Side-chain changes in a minibinder against a Chitinophagaceae peptidyl-prolyl isomerase

Target, a peptidyl-prolyl cis-trans isomerase from a Chitinophagaceae bacterium: MYRKLIFVLFVAVIGTSCLKNNNNNNNSCPYKPTTINISASERAAIDAYIDTNNIEATQDRSGFYYQIITPGTGTDSVTLCSQVQISYKGQLINDSTFDQQNNAVFVLGALIEGWRRGIPKLKKGGEIKLYIPPTLGYGSTDITDQSGKVVIPKNSILKFDVKLTDYTAGN

Starting design, a 63-residue minibinder: MKEKYTKEEIKFAYSELAEQIKEEIKKNPNISKEELKKMKFKFLRHGPYYKEIKKLVVEDLKK

Co-folded model of the target and the binder:
């Protein structure tokens, strides 16, 4: 009756006080594609950044830029409900690194829009550079650390190097 | 400003953050309160729900 997802252990011993089962959809992923678009001025700004810096990249129709370094292998698609194992480095346009991790695991739908749209361009073992306009990143919100120091200023274009080491096939 | 993400998505993302935190505590059961706070802020930087989830994290820290 009461079931929790216990993938790591698969030991099903739990009391009845509050679990669900998932024959189909009790733990369904709620993430859906969005219609978020960047403004014309935001598009002009990232276009200018790419052009001024002679960056070799392809523009996605939503306005972010990307360069596939390694496409990866396999046929299954990454979806918003996929768990993705990624190694990444995130930088501001002044090259200041604000985040970096190796082999972190996330659900794609919980990640910023530029990753939601960019990471599915890869297969297993793929690597991509992303150049993300603010609306597809953190928008007009300052991102702070625990002490209140701003680590990502509002309205930042973000740069990411992302390696997709593995993922679950989504529904 | 209107959010393009549903309340269901935000709640699910917050519950995933909570699970990530629990897993990290299992790996480091002697983690200090300050390190735990750093980790919560680090983890909340991954998604577009930062504003909504930060509010929940700050409220939780008051407990």
């Amino acid at each position: 009756m009461y079931r929790k997802l216990i993938f790591v252990l698969f030991v099903a011993v739990i009391g009845t006080s509050c679990l669900k089962n998932n024959n189909n959809n009790n733990n369904s992923c709620p993430y859906k594609p969005t219609t978020i678009n960047i403004s014309a001025s935001e598009r002009a700004a990232i276009d200018a950044y790419i052009d001024t810096n002679n960056i070799e990249a392809t523009q996605d129709r939503s306005g972010f830029y990307y360069q596939i370094i390694t496409p990866g292998t396999g046929t299954d698609s990454v979806t918003l409900c996929s768990q993705v194992q990624i190694s990444y480095k995130g930088q501001l346009i002044n090259d200041s690194t604000f985040d970096q991790q190796n082999n972190a695991v996330f659900v794609l739908g919980a990640l910023i829009e530029g990753w939601r749209r960019g990471i599915p361009k890869l297969k297993k073992g793929g690597e991509i550079k992303l150049y993300i306009p603010p609306t597809l990143g953190y928008g007009s919100t300052d991102i702070t650390d625990q002490s209140g120091k701003v680590v990502i200023p509002k309205n930042s274009i973000l740069k990411f190097d992302v390696k997709l080491t593995d993922y679950t096939a989504g529904n | 400003m209107k959010e393009k993400y549903t309340k269901e998505e935000i709640k699910f993302a917050y519950s995933e953050l909570a699970e990530q935190i629990k897993e990290e505590i299992k790996k480091n059961p002697n983690i200090s309160k300050e390190e735990l706070k750093k980790m919560k802020f680090k983890f909340l930087r991954h998604g577009p729900y930062y504003k909504e989830i930060k509010k929940l994290v700050v409220e939780d820290l008051k407990k």

The site centres on target F106 to R116, a largely hydrophobic stretch that ends in charged side chains. Around it lie target P30 and Y31, strand residues Y88 and F98 to Q101, and the segment from Y138 to Q146. The binder meets this surface with three helices and the loop at its positions 46 to 49. All structures and binding outcomes here are computed, not measured. Each step alters the working design, the best one so far.

For the F12Y variant, the predicted strength of binding shrinks. Binder F12, in the first helix, rests against target P30 and Y31, whereas the tyrosine variant has no reliable placement. The added hydroxyl may be hard to accommodate against these rings.

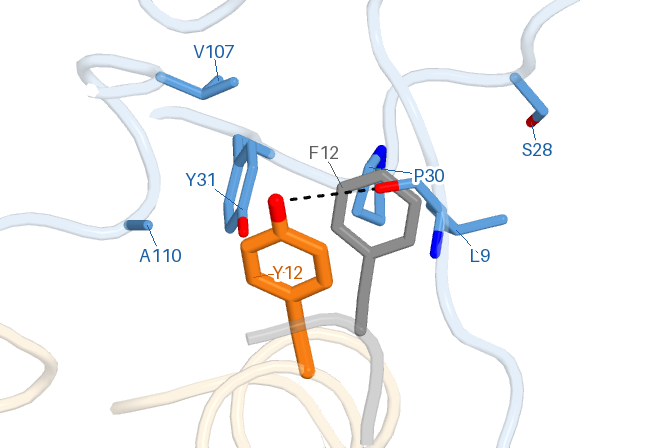
F12Y near target P30 and Y31, with the old side chain gray, the new one orange and target residues blue. Dashes in these pictures mark polar contacts in a single prediction; the description keeps to bonds found in a majority of the models.

With E8F+Y50I, predicted binding goes down sharply, and the model cannot place the binder with confidence. Before the changes, binder E8 touches target P30, while Y50 in the third helix lies on target T141 and I143 and hydrogen-bonds to T144. Isoleucine cannot make those bonds, but either change could be responsible.

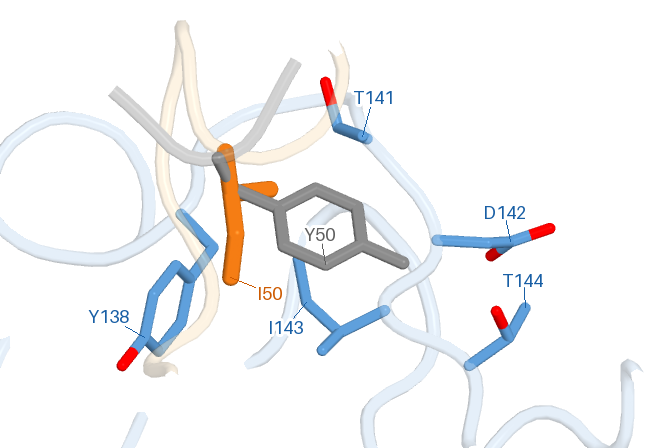
Y50I, overlaid on the earlier pose, near target T141, I143 and T144.

Variant P48R shows a gain in predicted affinity. The loop proline touches target L111 and I112. Arginine keeps the L111 contact, forms a salt bridge with target E113 and adds a backbone hydrogen bond with A110, which apparently outweighs the like charge of nearby target R116. The pose shifts, trading some first-helix contacts for others, including a salt bridge from binder K42 to target D99. P48R enters the working design.

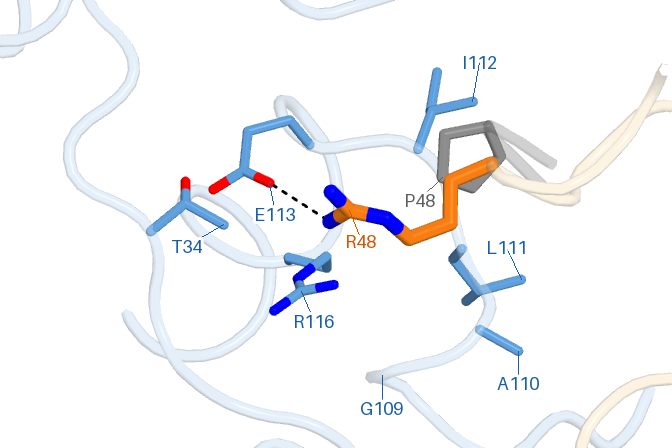
P48R near target A110, L111, E113 and R116.

For F43Y+H46P, the computed strength of binding grows. At binder position 43, in the second helix, phenylalanine only grazes target Q101, whereas tyrosine leans on target F106. Proline at 46 gives up histidine's hydrogen bonds to target Y88 and D99, but sits against F106, L111 and W115 and keeps the backbone bond with I112. A nonpolar ring plausibly suits this hydrophobic pocket, although the two contributions cannot be separated. Both changes are kept.

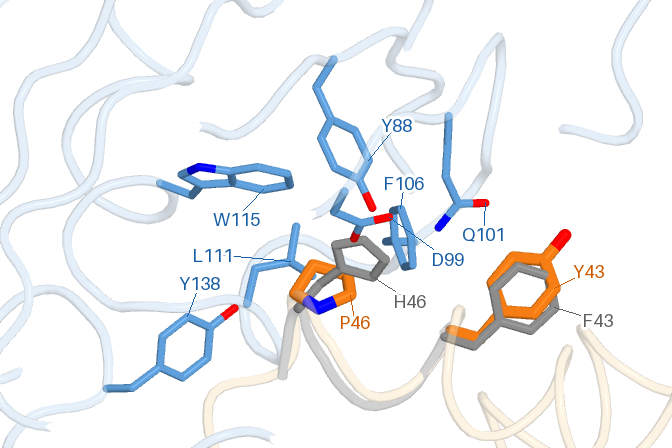
H46P and F43Y near target Y88, F106, L111 and W115.

With F41G+K51L, modelled binding falls steeply, and no dependable pose emerges. In the working design, binder F41 covers target D145 and Q146, and K51 touches target T141. Glycine removes the ring and may loosen the second helix, though the leucine could also contribute.

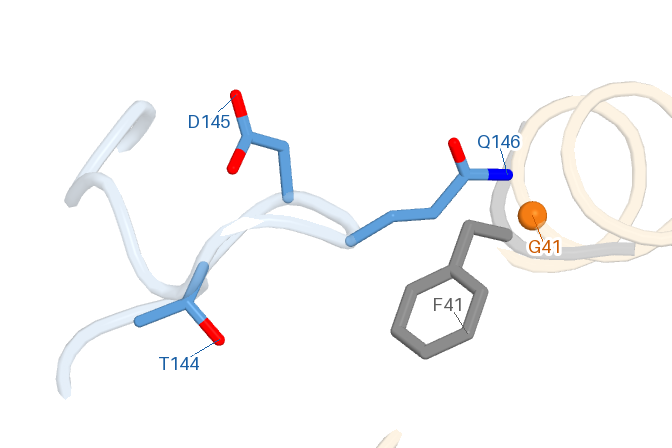
F41G near target T144, D145 and Q146.

Variant R48F brings a large loss in predicted affinity and leaves the binder's position uncertain. Phenylalanine can replace neither the salt bridge to target E113 nor the side-chain hydrogen bond to the backbone of target L111, suggesting that bulk alone is not enough here.

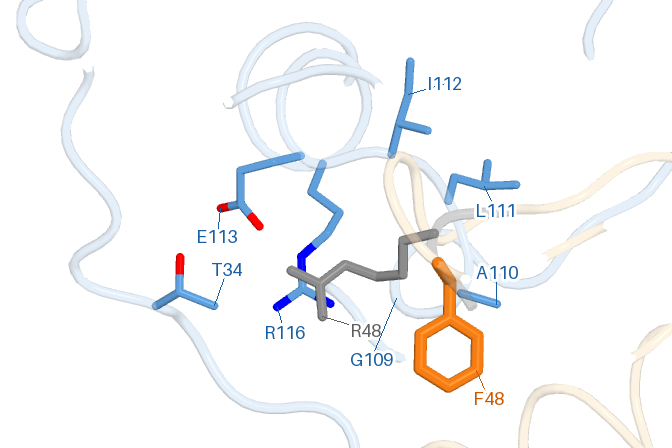
R48F, overlaid on the earlier pose, near target L111, E113 and R116.

For Q20L+Y50V, the expected strength of binding shrinks greatly. Binder Q20 hydrogen-bonds to the backbone of target V105 and touches F106, while leucine makes no lasting contact. Valine at 50 touches target Y138 and I143 but loses tyrosine's bonds to T144. Both changes remove polar anchors, and either may account for the drop.

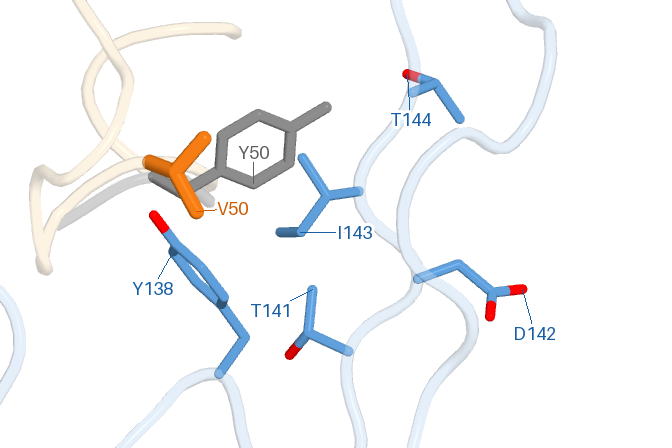
Y50V near target Y138, I143 and T144.

With R45L, predicted binding goes far down, without a trustworthy pose. Binder R45, at the end of the second helix, reaches the backbone of target F98 and lies along D99 and I143. Leucine is shorter and uncharged, probably a poor match beside the acidic D99.

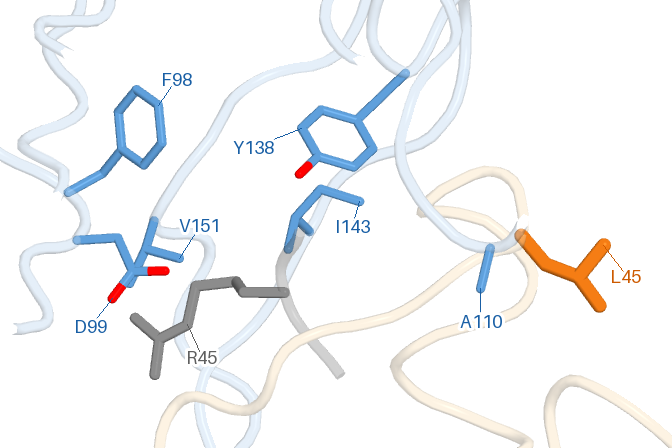
R45L, overlaid on the earlier pose, near target F98, D99 and I143.

Variant R48P gives a large loss in computed affinity, with no settled placement. Restoring proline removes the salt bridge to target E113 and the backbone NH at this position. The starting design accommodates proline here, so the loop, now carrying P46, may have become more dependent on arginine.

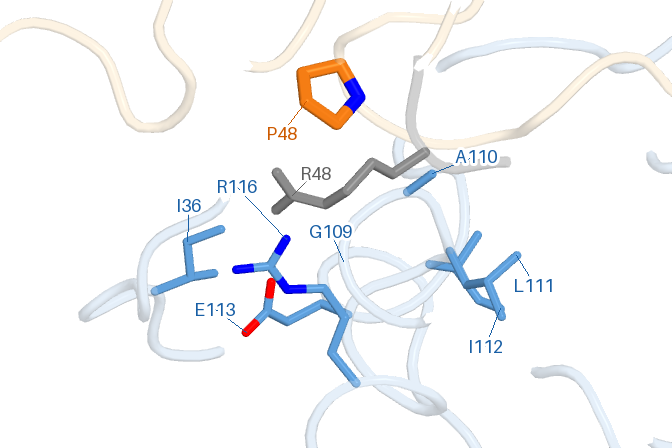
R48P, overlaid on the earlier pose, near target A110, L111 and E113.

For E8V+R48V, the predicted strength of binding drops steeply, and the pose is unresolved. The changes replace the glutamate beside target P30 and the arginine paired with target E113. The result fits the other losses of binder R48, but does not isolate it.

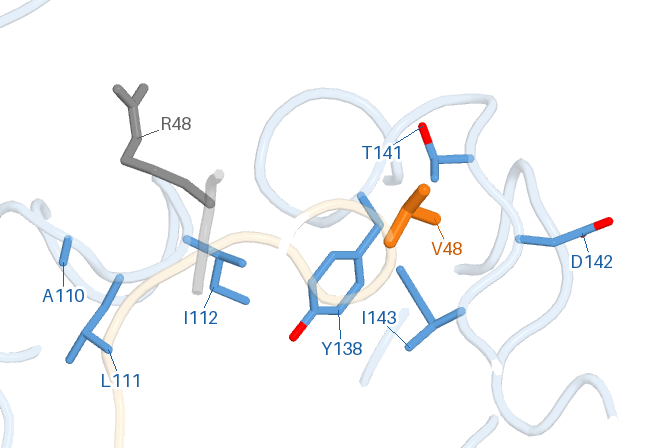
R48V, overlaid on the earlier pose, near target A110, L111 and I112.

With Y49F+I53L, predicted binding goes up. Phenylalanine at binder position 49 lies on target Y31 and A110 just as tyrosine does, and neither residue at 53 holds a contact with the target. Elsewhere, binder P46 gains contact with target Y88, and R45 loses its bond to target F98. These contacts do not clearly explain the gain. Both changes are carried forward.

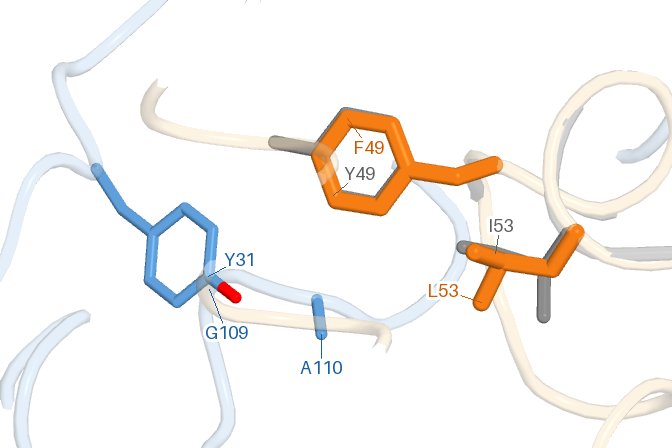
Y49F and I53L, with the old binder overlaid on the new pose, and target Y31, G109 and A110.

Variant E16I+K37L shows a large loss in modelled affinity. Isoleucine at binder position 16 still touches target V107 but loses glutamate's hydrogen bond to target Y31. Leucine at 37 touches target Q146, as lysine does. The pose shifts, and binder Y50 leaves target T141. The missing bond is a possible cause, though neither change is tested alone.

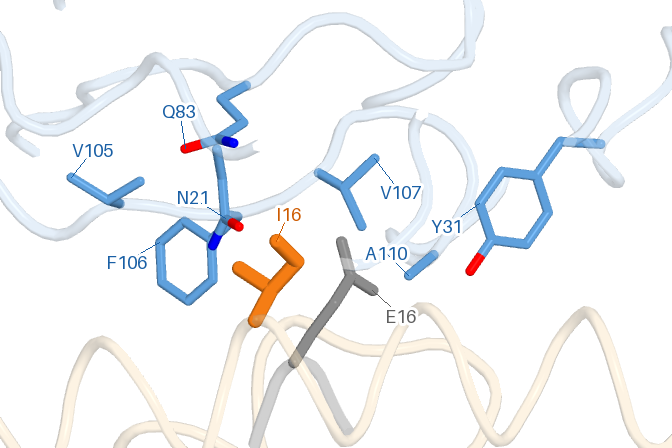
E16I near target Y31, F106 and V107.

For L61W, the predicted strength of binding shrinks. Neither side chain at this position, late in the binder's third helix, stays in contact with the target. Binder E19 gains a salt bridge with target K20 and binder P46 leaves target Y88, so any effect is probably indirect.

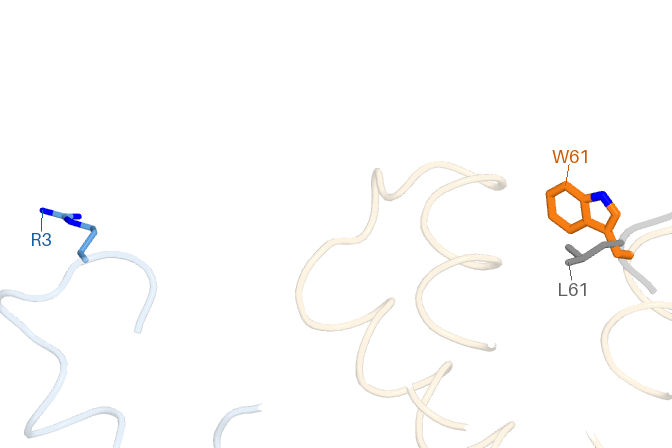
L61W with target R3.

With G47S, computed binding goes up. The loop glycine only brushes target A110, L111, I112 and Y138, whereas serine hydrogen-bonds to the backbone of A110. Binder E16 also gains a bond to the backbone of target V107. A small hydroxyl group seems well suited to the exposed backbone beside the loop, and G47S joins the working design.

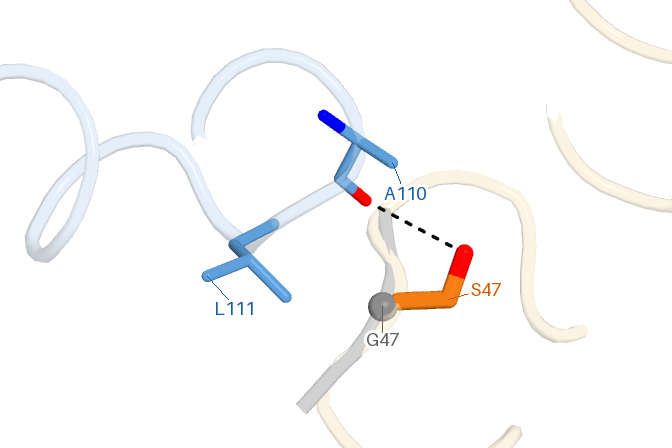
G47S near target A110 and L111.

Variant E8W+Y50G brings a large loss in expected affinity, and the binder has no convincing placement. Tryptophan adds bulk beside target P30, while glycine removes the ring lying on target T141 and I143 and the bonds to T144. The two effects cannot be told apart.

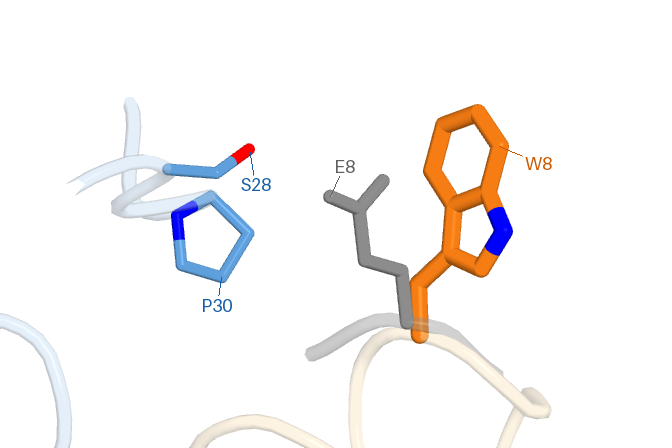
E8W, overlaid on the earlier pose, near target S28 and P30.

For R48Y, the predicted strength of binding falls sharply, with no reliable pose. Tyrosine can donate a hydrogen bond but has no positive charge to offer target E113, which supports the inference that this position needs arginine's charge and reach.

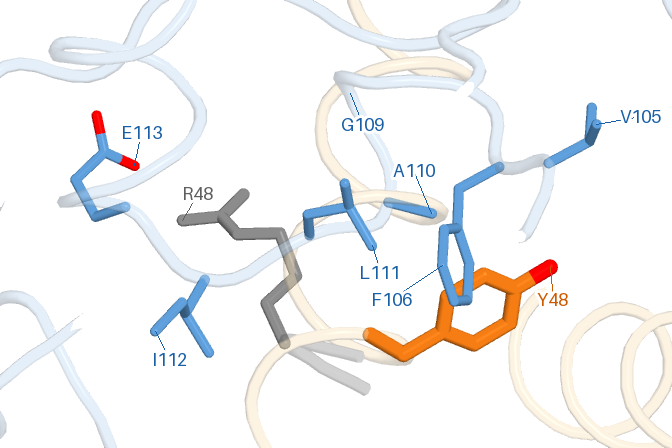
R48Y, overlaid on the earlier pose, near target A110, L111 and E113.

With S47A, modelled binding goes down markedly. Alanine loses the bond to the backbone of target A110 and, like glycine, only skims the surface. Binder E16 also loses its bond to target V107. The comparison suggests that serine's advantage comes from its hydroxyl.

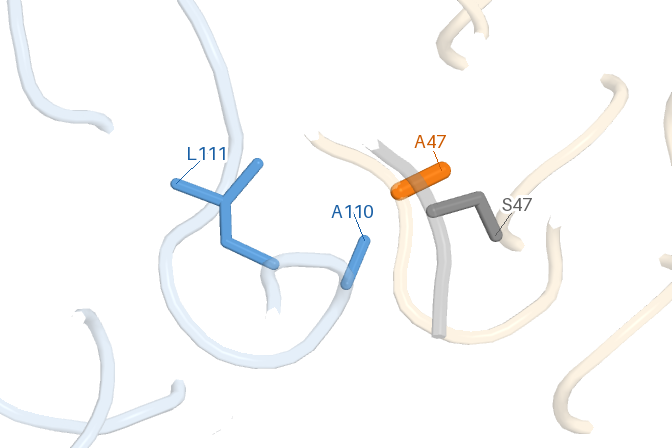
S47A near target A110 and L111.

Variant K42I shows a large loss in predicted affinity and cannot be placed with confidence. Binder K42, in the second helix, forms a salt bridge with target D99 and a hydrogen bond to the backbone of Q100. An isoleucine side chain can make neither, which probably explains the loss.

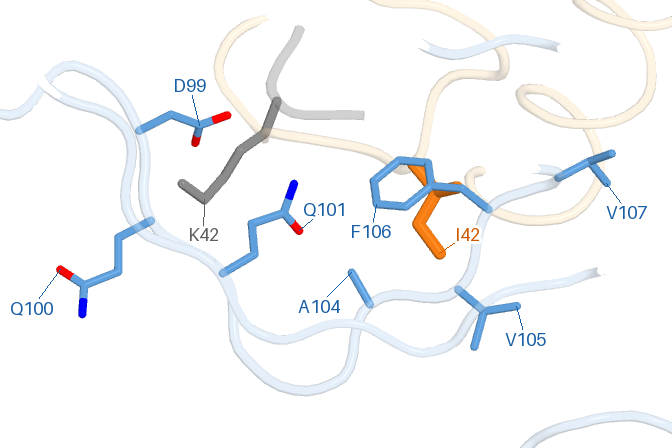
K42I, overlaid on the earlier pose, near target D99, Q100 and Q101.

The best design overall carries F43Y+H46P+G47S+R48P's reverse, P48R, together with Y49F+I53L. It is predicted to bind far better than the start, through a confidently modelled interface.

Final design: MKEKYTKEEIKFAYSELAEQIKEEIKKNPNISKEELKKMKFKYLRPSRFYKELKKLVVEDLKK

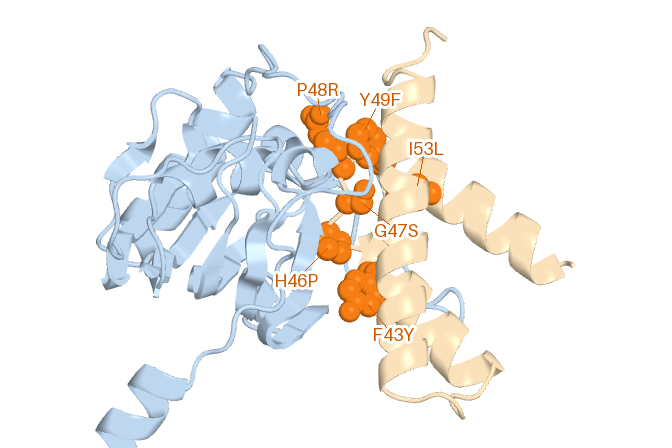
The final complex, with the target pale blue, the binder pale orange and side chains that differ from the start as orange spheres.

The predictions favor a binder whose central loop combines nonpolar packing with well-placed polar bonds. Single changes support arginine at binder position 48 for target E113, serine at 47 for the backbone of target A110, and lysine at 42 and arginine at 45 beside target D99. They also favor phenylalanine over tyrosine at binder position 12, against target P30 and Y31.

Paired changes give less certain support to binder P46 and Y43 on the hydrophobic patch around target F106, and to binder F49 on target Y31 and A110. The same caution applies to keeping binder Y50 and F41 along target T141 to Q146, and binder E16 and Q20 as hydrogen-bonding partners for the strand at target V105 to V107. Above all, the predictions disfavor replacing the binder's charged or hydrogen-bonding anchors with hydrophobic side chains, even where the neighbouring surface is nonpolar.